Q: The target is a GFA family protein, with this sequence: MPNENGGSGGCLCGGVHYRVDGRLADVGACHCGQCRKTTGHYFAATSCDRSALTFEADETLAWYQSSAGARRGFCSRCGASLFWERNDSGKIDILAGTLDQPTGLKMTNHIYVDDKGDYYDITDGLPQYGQYR

The starting minibinder is: QSAQEEAMQQVIRDIQRLLENPDDFDEREYYRLMRELQRLADDLGDFAFDHFLNHFEQRSERFLREIRRRRRQ

Co-folded model of the target and the binder:
């Protein structure tokens, strides 16, 4: 199975480069206000066990604690949004757009569509949840 | 729904009930329930629920701060 073996990815400038040795989940899309402000649109991410994620380069990796319970990883040099992680959960979300292609992944659902940006429609026929499923 | 998801929903309802009763609010029970919810979310490992929990914690903490402010006045 393509997504059972993981993949690699990184930011635009090369300052962050990561590898996932393990399963990558289907891509979920979060349209909440925090996700909008940090990505400039909406947050489309796969997830994996944090223990499956290793860094080949992390020179420019920075973290912003966006709430008491979660932090967001980004490249401090090029600005790429890369990760979302709930504190001590053992799981990490990886922005799907930062993965090297082919990813073997598909988007499967949208959450927090009640907070969606007003400049687009969701037309892909996937399940939409006002907050979560 | 799974028994795990049902347990999480019950904890959510219990937290909401505490926040809705500010005169009888028990802060130790609030944090005990929040830690239990976090533990259940960790076991589930679900994208949607992880993001929901983050939002729920933020909303709940805002209500708690308001309860504390009212009690000091």
């Amino acid at each position: 199975m393509p997504n059972e073996n993981g993949g690699s990815g990184g930011c635009l400038c090369g300052g962050v480069h990561y590898r996932v040795d393990g399963r990558l989940a289907d891509v979920g899309a979060c349209h909440c206000g925090q996700c909008r402000k940090t990505t400039g649109h909406y947050f489309a991410a796969t997830s994996c066990d944090r223990s499956a994620l290793t860094f080949e380069a992390d020179e420019t990796l920075a973290w912003y604690q966006s709430s008491a319970g979660a932090r967001r990883g980004f490249c401090s040099r090029c600005g790429a949004s890369l990760f979302w992680e709930r504190n001590d959960s053992g799981k990490i979300d990886i922005l799907a757009g930062t993965l090297d292609q082919p990813t073997g992944l598909k988007m499967t659902n949208h959450i927090y569509v009640d907070d969606k940006g007003d400049y687009y429609d969701i037309t892909d026929g996937l399940p939409q949840y006002g907050q979560y499923r | 729904q799974s028994a795990q998801e049902e347990a999480m929903q019950q904890v959510i309802r219990d937290i909401q009930r505490l926040l809705e009763n500010p005169d009888d609010f028990d802060e130790r029970e609030y944090y005990r329930l929040m830690r239990e919810l976090q533990r259940l979310a960790d076991d589930l490992g679900d994208f949607a629920f992880d993001h929901f929990l983050n939002h729920f914690e933020q909303r709940s903490e805002r209500f708690l701060r308001e309860i504390r402010r009212r009690r000091r006045q």

A: The structures and binding effects discussed here are computed predictions, so experiments might show something different.

Q: What happens with F to M at position 47 of the binder, together with D to E at position 50?

A: Both lie in helix 3. F47 rests against the target's G28, A29, C30, F43, D93 and I111, while D50 touches target W84 and forms a salt bridge with R86. Predicted affinity is lower. E50 keeps both partners, but M47 reaches only G28 and D93, and binder H51 loses touch with target I111. A flexible chain probably fills this patch less well than a ring, though either substitution could contribute.

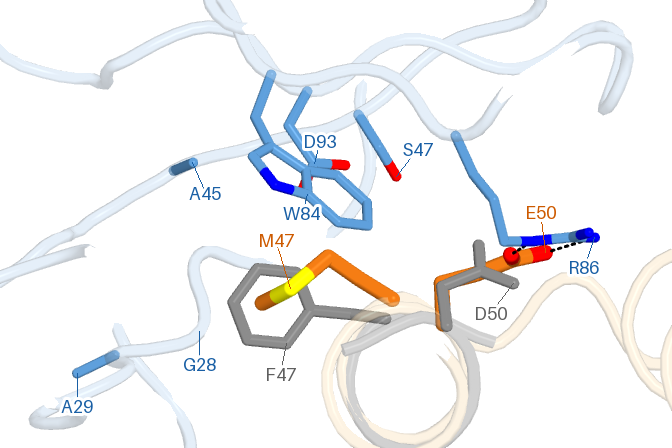
F to M at position 47 and D to E at position 50, with old side chains gray, new ones orange, and target residues including G28, W84, R86 and D93 blue. The close-ups each come from a single predicted structure, whose polar contacts are dashed; a bond that most other predictions lack is treated as absent in the text.

Q: And F to E at position 47 alone?

A: This puts a charge where the ring meets the largely nonpolar patch around target F43 and I111. The variant ranks lower than the starting design. E47 turns to the target's S47 for a hydrogen bond and K91 for a salt bridge, which apparently cannot replace the lost packing.

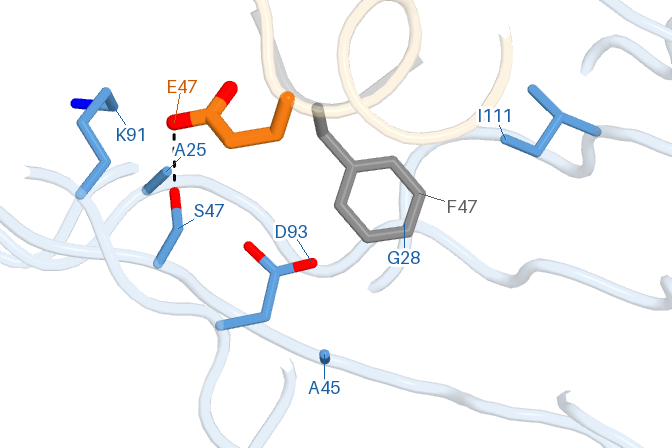
F to E at position 47, with target G28, S47, K91 and I111.

Q: What about F to L at position 47 with A to K at position 48?

A: Next to the F47 ring, binder A48 nestles against target I111 and Y132. The pair is expected to hurt greatly. No reliable bound arrangement emerges, so contacts cannot explain the result, although a long, charged lysine may fit badly where alanine sits.

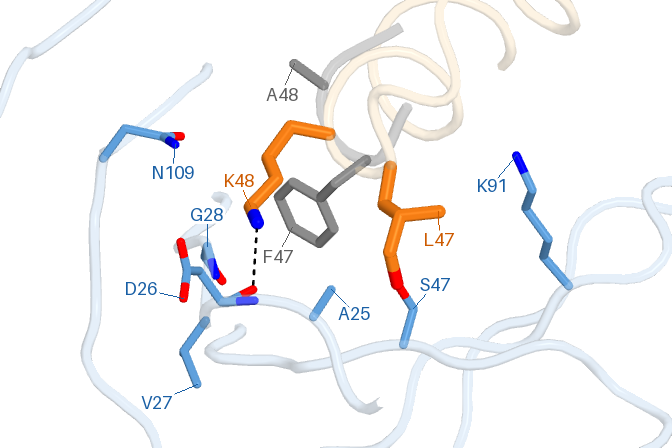
F to L at position 47 and A to K at position 48, with target G28, K91 and N109.

Q: How does F to Y at position 47 fare?

A: It adds only a hydroxyl to the ring lying against target G28, A29 and C30. The variant ranks far lower, and its placement on the target is uncertain. The patch may have no room or hydrogen-bonding partner for a buried hydroxyl. The starting design remains the best design so far.

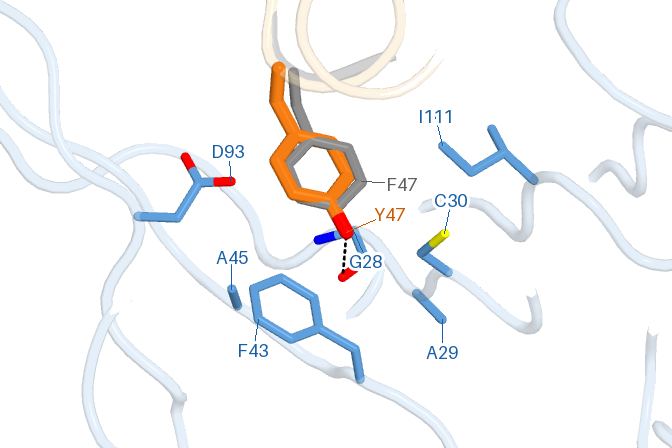
F to Y at position 47, with target G28, A29, C30, F43 and I111.

Q: What does Q to D at position 9 do?

A: Q9, in the binder's helix 1, has no lasting contact with the target. Predicted affinity is higher with aspartate, and this becomes the best design so far. D9 forms a salt bridge with target R133, a charge pairing that neutral glutamine cannot offer and the likely source of the gain.

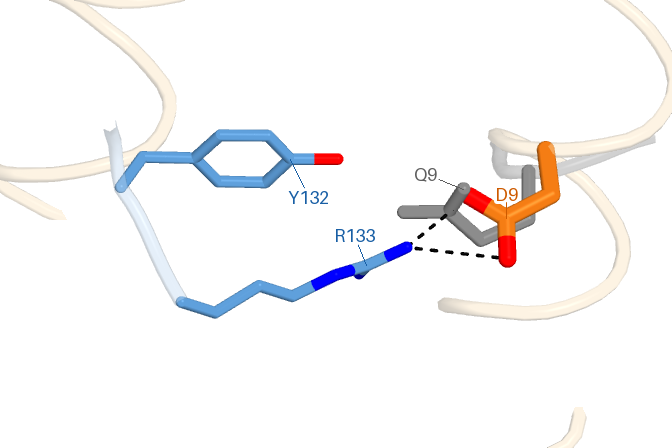
Q to D at position 9, with target Y132 and R133.

Q: With D9 in place, what about Q to W at position 1?

A: Q1, at the binder's tip, only grazes target R133. The ranking is essentially unchanged, so Q1 stays. W1 finds no stable partner, and a large ring presumably adds little without a surface to lie against.

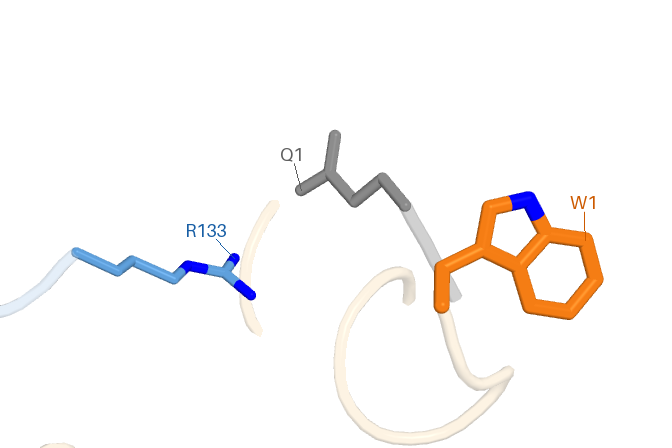
Q to W at position 1, with target R133.

Q: And Q to S at position 1 with H to N at position 51?

A: While Q1 just brushes target R133, H51 in helix 3 sits against target F43, W84 and I111 and hydrogen-bonds to D93. This is a far poorer predicted binder, with no dependable model of the complex. Losing histidine's combination of a flat ring and polar nitrogens is the likelier cause, but neither substitution is tested alone.

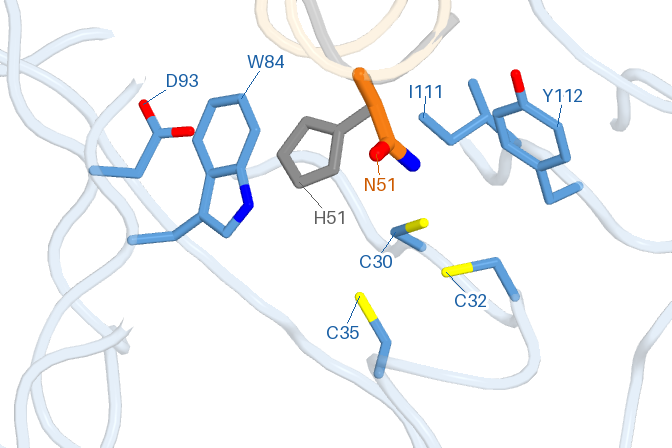
H to N at position 51, with target W84, D93 and I111.

Q: What comes of H to F at position 55?

A: H55, a turn further along helix 3, touches target C32 and Y112. Predicted affinity is much lower. F55 still touches both, but binder Q58 loses its hydrogen bond to target Q34. The larger, nonpolar ring may shift this end of the helix.

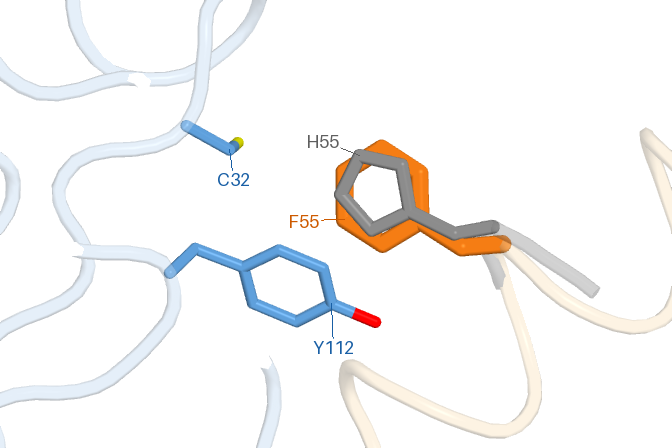
H to F at position 55, with target C32 and Y112.

Q: How about D to N at position 42 with D to S at position 46?

A: D42, in helix 2, has a salt bridge with target R86. D46, in the following loop, pairs with target R133 in the starting design but has no regular partner once D9 is present. The variant ranks higher, and both substitutions carry forward. N42 hydrogen-bonds to R86 and to the backbone of target D88, while S46 makes no lasting contact. A neutral amide may suit a spot near an acidic residue better, though the serine's share is unknown.

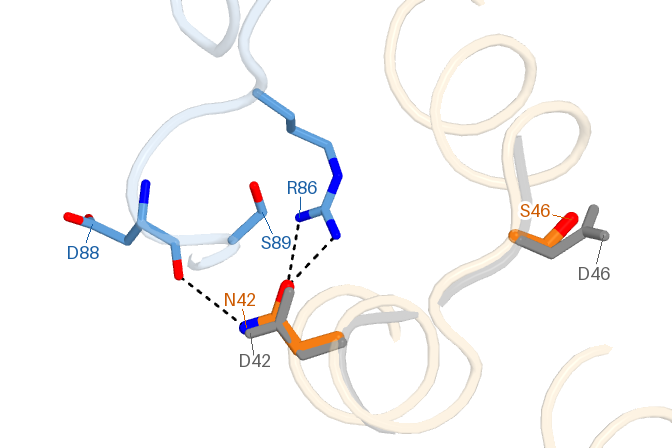
D to N at position 42 and D to S at position 46, with target R86, D88 and S89.

Q: What follows from N to Y at position 42, F to Y at position 49 and N to D at position 54?

A: N42 holds those two hydrogen bonds. In helix 3, F49 leans on target Y132, and N54 hydrogen-bonds to target S67 and touches W84. Together the substitutions are expected to hurt, and none is kept. Y49 and D54 preserve their contacts, whereas Y42 trades its hydrogen bonds for contact with target S89. That loss is a plausible cause, though it is not isolated.

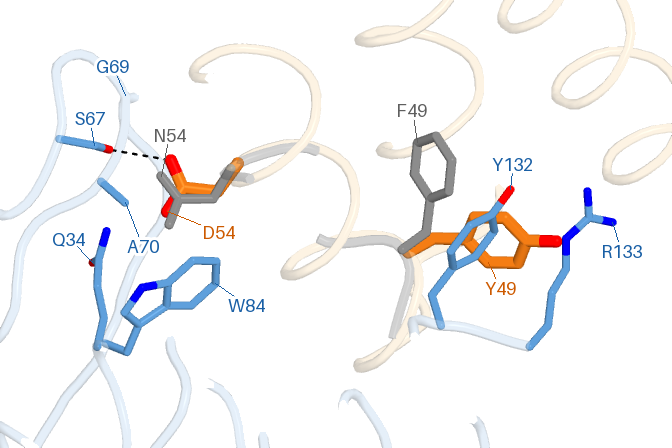
N to D at position 54 and F to Y at position 49, with target S67, W84 and Y132.

Q: And A to Q at position 41 with F to Y at position 52?

A: A41 in helix 2 skims target R86, and F52 in helix 3 lies against target Y132. The variant ranks far below the best design so far. Y52 keeps that contact and Q41 only brushes target R86 and K91. However, R86 loses its hydrogen bond to binder N42 and its salt bridge to D50, pairing with binder E57 instead. This rearrangement may be costly, as may the added hydroxyl.

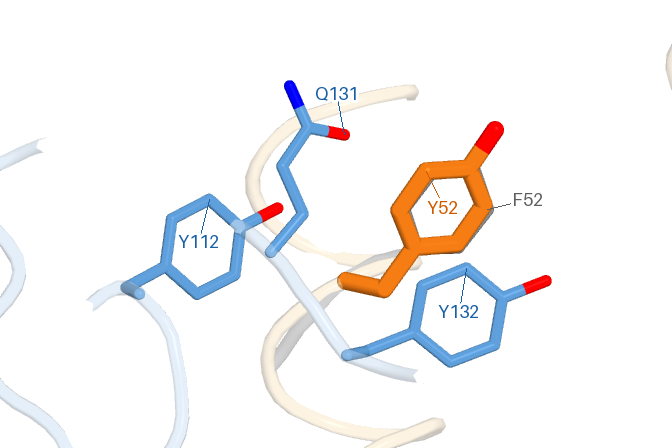
F to Y at position 52, with target Y112, Q131 and Y132.

Q: What is the effect of A to R at position 7?

A: A7, in helix 1, has no persistent target contact. Predicted affinity stays about level, and alanine is retained. R7 also finds no partner, which probably explains the indifference.

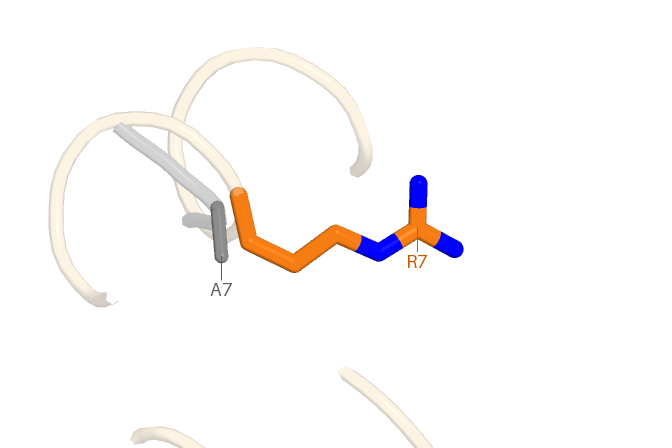
A to R at position 7, with no target residue near enough to draw.

Q: What about A to Y at position 41?

A: Here the alanine that lightly touches target R86 is the only residue changed. The result is a much poorer predicted binder. Y41 gains a hydrogen bond to target K91, but binder N42 and D50 again lose their hydrogen bond and salt bridge to R86, and D50 ends up near the like charge of target D93. Both larger residues at position 41 come with this disruption around R86, suggesting that the position needs to stay small.

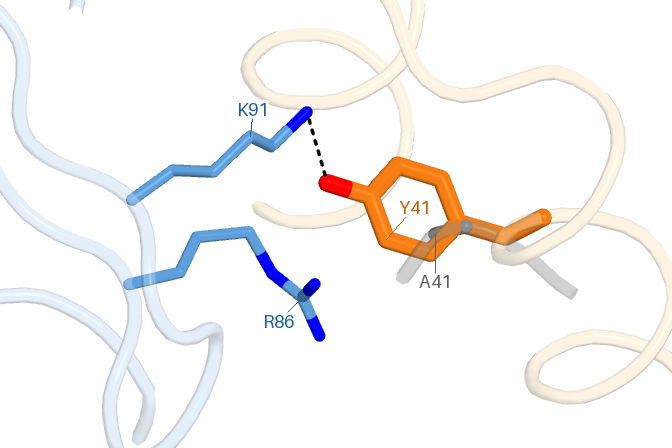
A to Y at position 41, with target R86 and K91.

Q: How does the design respond to E to R at position 6, N to D at position 54 and L to V at position 64?

A: Neither E6 in helix 1 nor L64 in helix 3 engages the target steadily, while N54 meets target S67 and W84. This variant ranks higher and becomes the best design so far. D54 keeps the same contacts, and R6 and V64 gain none, so contacts do not explain the improvement. Aspartate may accept a stronger hydrogen bond from S67, but it also appears in an earlier, lower-ranking variant and cannot take the credit alone.

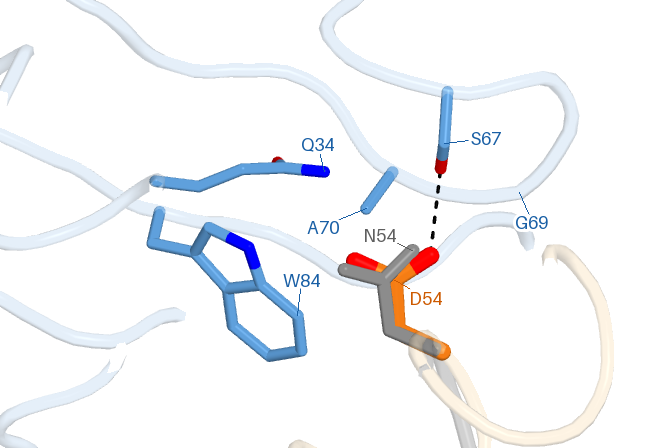
N to D at position 54, with target Q34, S67 and W84.

Q: From there, what about A to E at position 48 with F to Q at position 52?

A: Both original residues touch target Y132, and A48 also meets I111. Predicted affinity is far lower. E48 hydrogen-bonds to target N109 and presses against I111 and R133, while Q52 stays on Y132. Meanwhile, binder D9 loses its salt bridge to R133, and F47 slips off target C30. Glutamate may crowd a tight spot, and losing the aromatic ring could add to the cost.

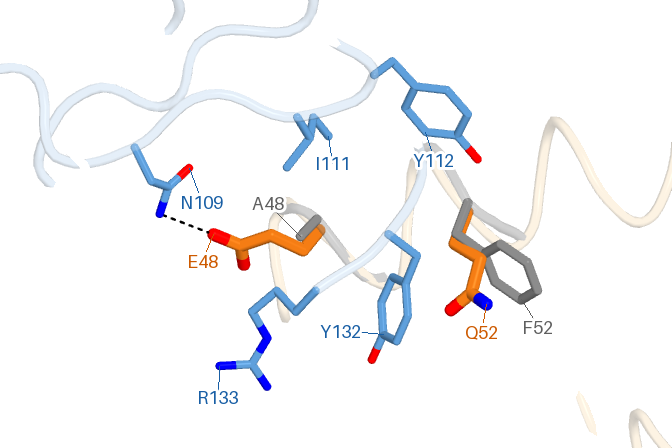
A to E at position 48 and F to Q at position 52, with target N109, I111, Y132 and R133.

Q: And F to M at position 49 with F to Y at position 52?

A: Both phenylalanines rest on target Y132. The variant ranks lower. M49 and Y52 still reach Y132, and binder G45 and D50 even gain polar contacts with target K91, so the contacts offer no clear explanation. Plain phenyl rings may simply fit Y132 better.

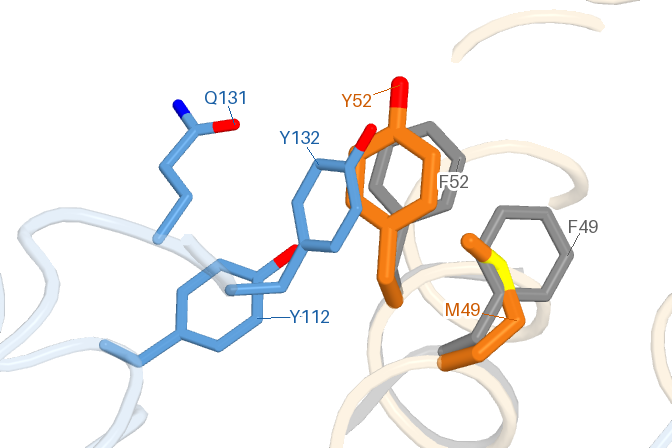
F to Y at position 52 and F to M at position 49, with target Y112, Q131 and Y132.

Q: What happens with H to Y at position 55?

A: This replaces the histidine beside target C32 and Y112, and is expected to hurt severely. Y55 loses C32 and makes only glancing contact with Y112. As with phenylalanine, a six-membered ring seems too bulky here, or lacks the polar nitrogens the site prefers.

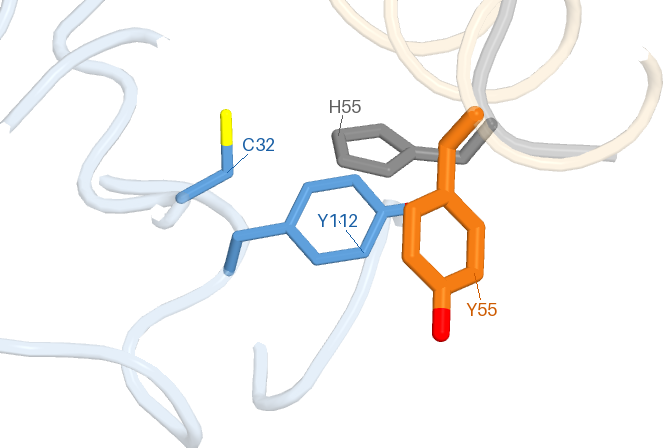
H to Y at position 55, with target C32 and Y112.

Q: Which design is best overall?

A: It carries E to R at position 6, Q to D at position 9, D to N at position 42, D to S at position 46, N to D at position 54 and L to V at position 64. It ranks far higher than the start, and its interface is predicted with confidence.

Its sequence is: QSAQERAMDQVIRDIQRLLENPDDFDEREYYRLMRELQRLANDLGSFAFDHFLDHFEQRSERFVREIRRRRRQ

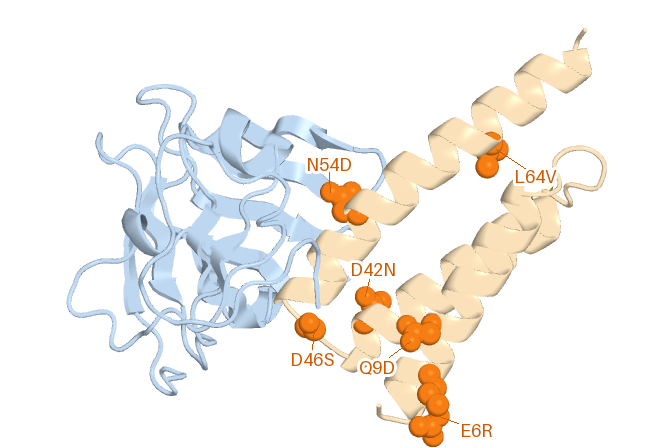
The whole final complex, with the target pale blue, the binder pale orange and side chains that differ from the start as orange spheres.

Q: What does this target want from a binder?

A: The predictions favor an interface carried by helix 3. They prefer phenylalanine at position 47 on the patch around target F43 and I111, a small residue at 48, and phenylalanines at 49 and 52 against target Y132. Histidines suit 51, beside target W84 and D93, and 55, beside target C32 and Y112. The evidence for 48, 49, 51 and 52 comes only from combined substitutions.

Around this core, the favored design has polar partners: D9 for target R133, N42 and D50 for target R86, D54 for target S67, and Q58 for target Q34. The predictions argue against bulk at 41 or 48, larger rings at 55, and charge or even an added hydroxyl at 47. A new hydrogen bond or salt bridge is not expected to help when it costs the core packing or the bonds around R86.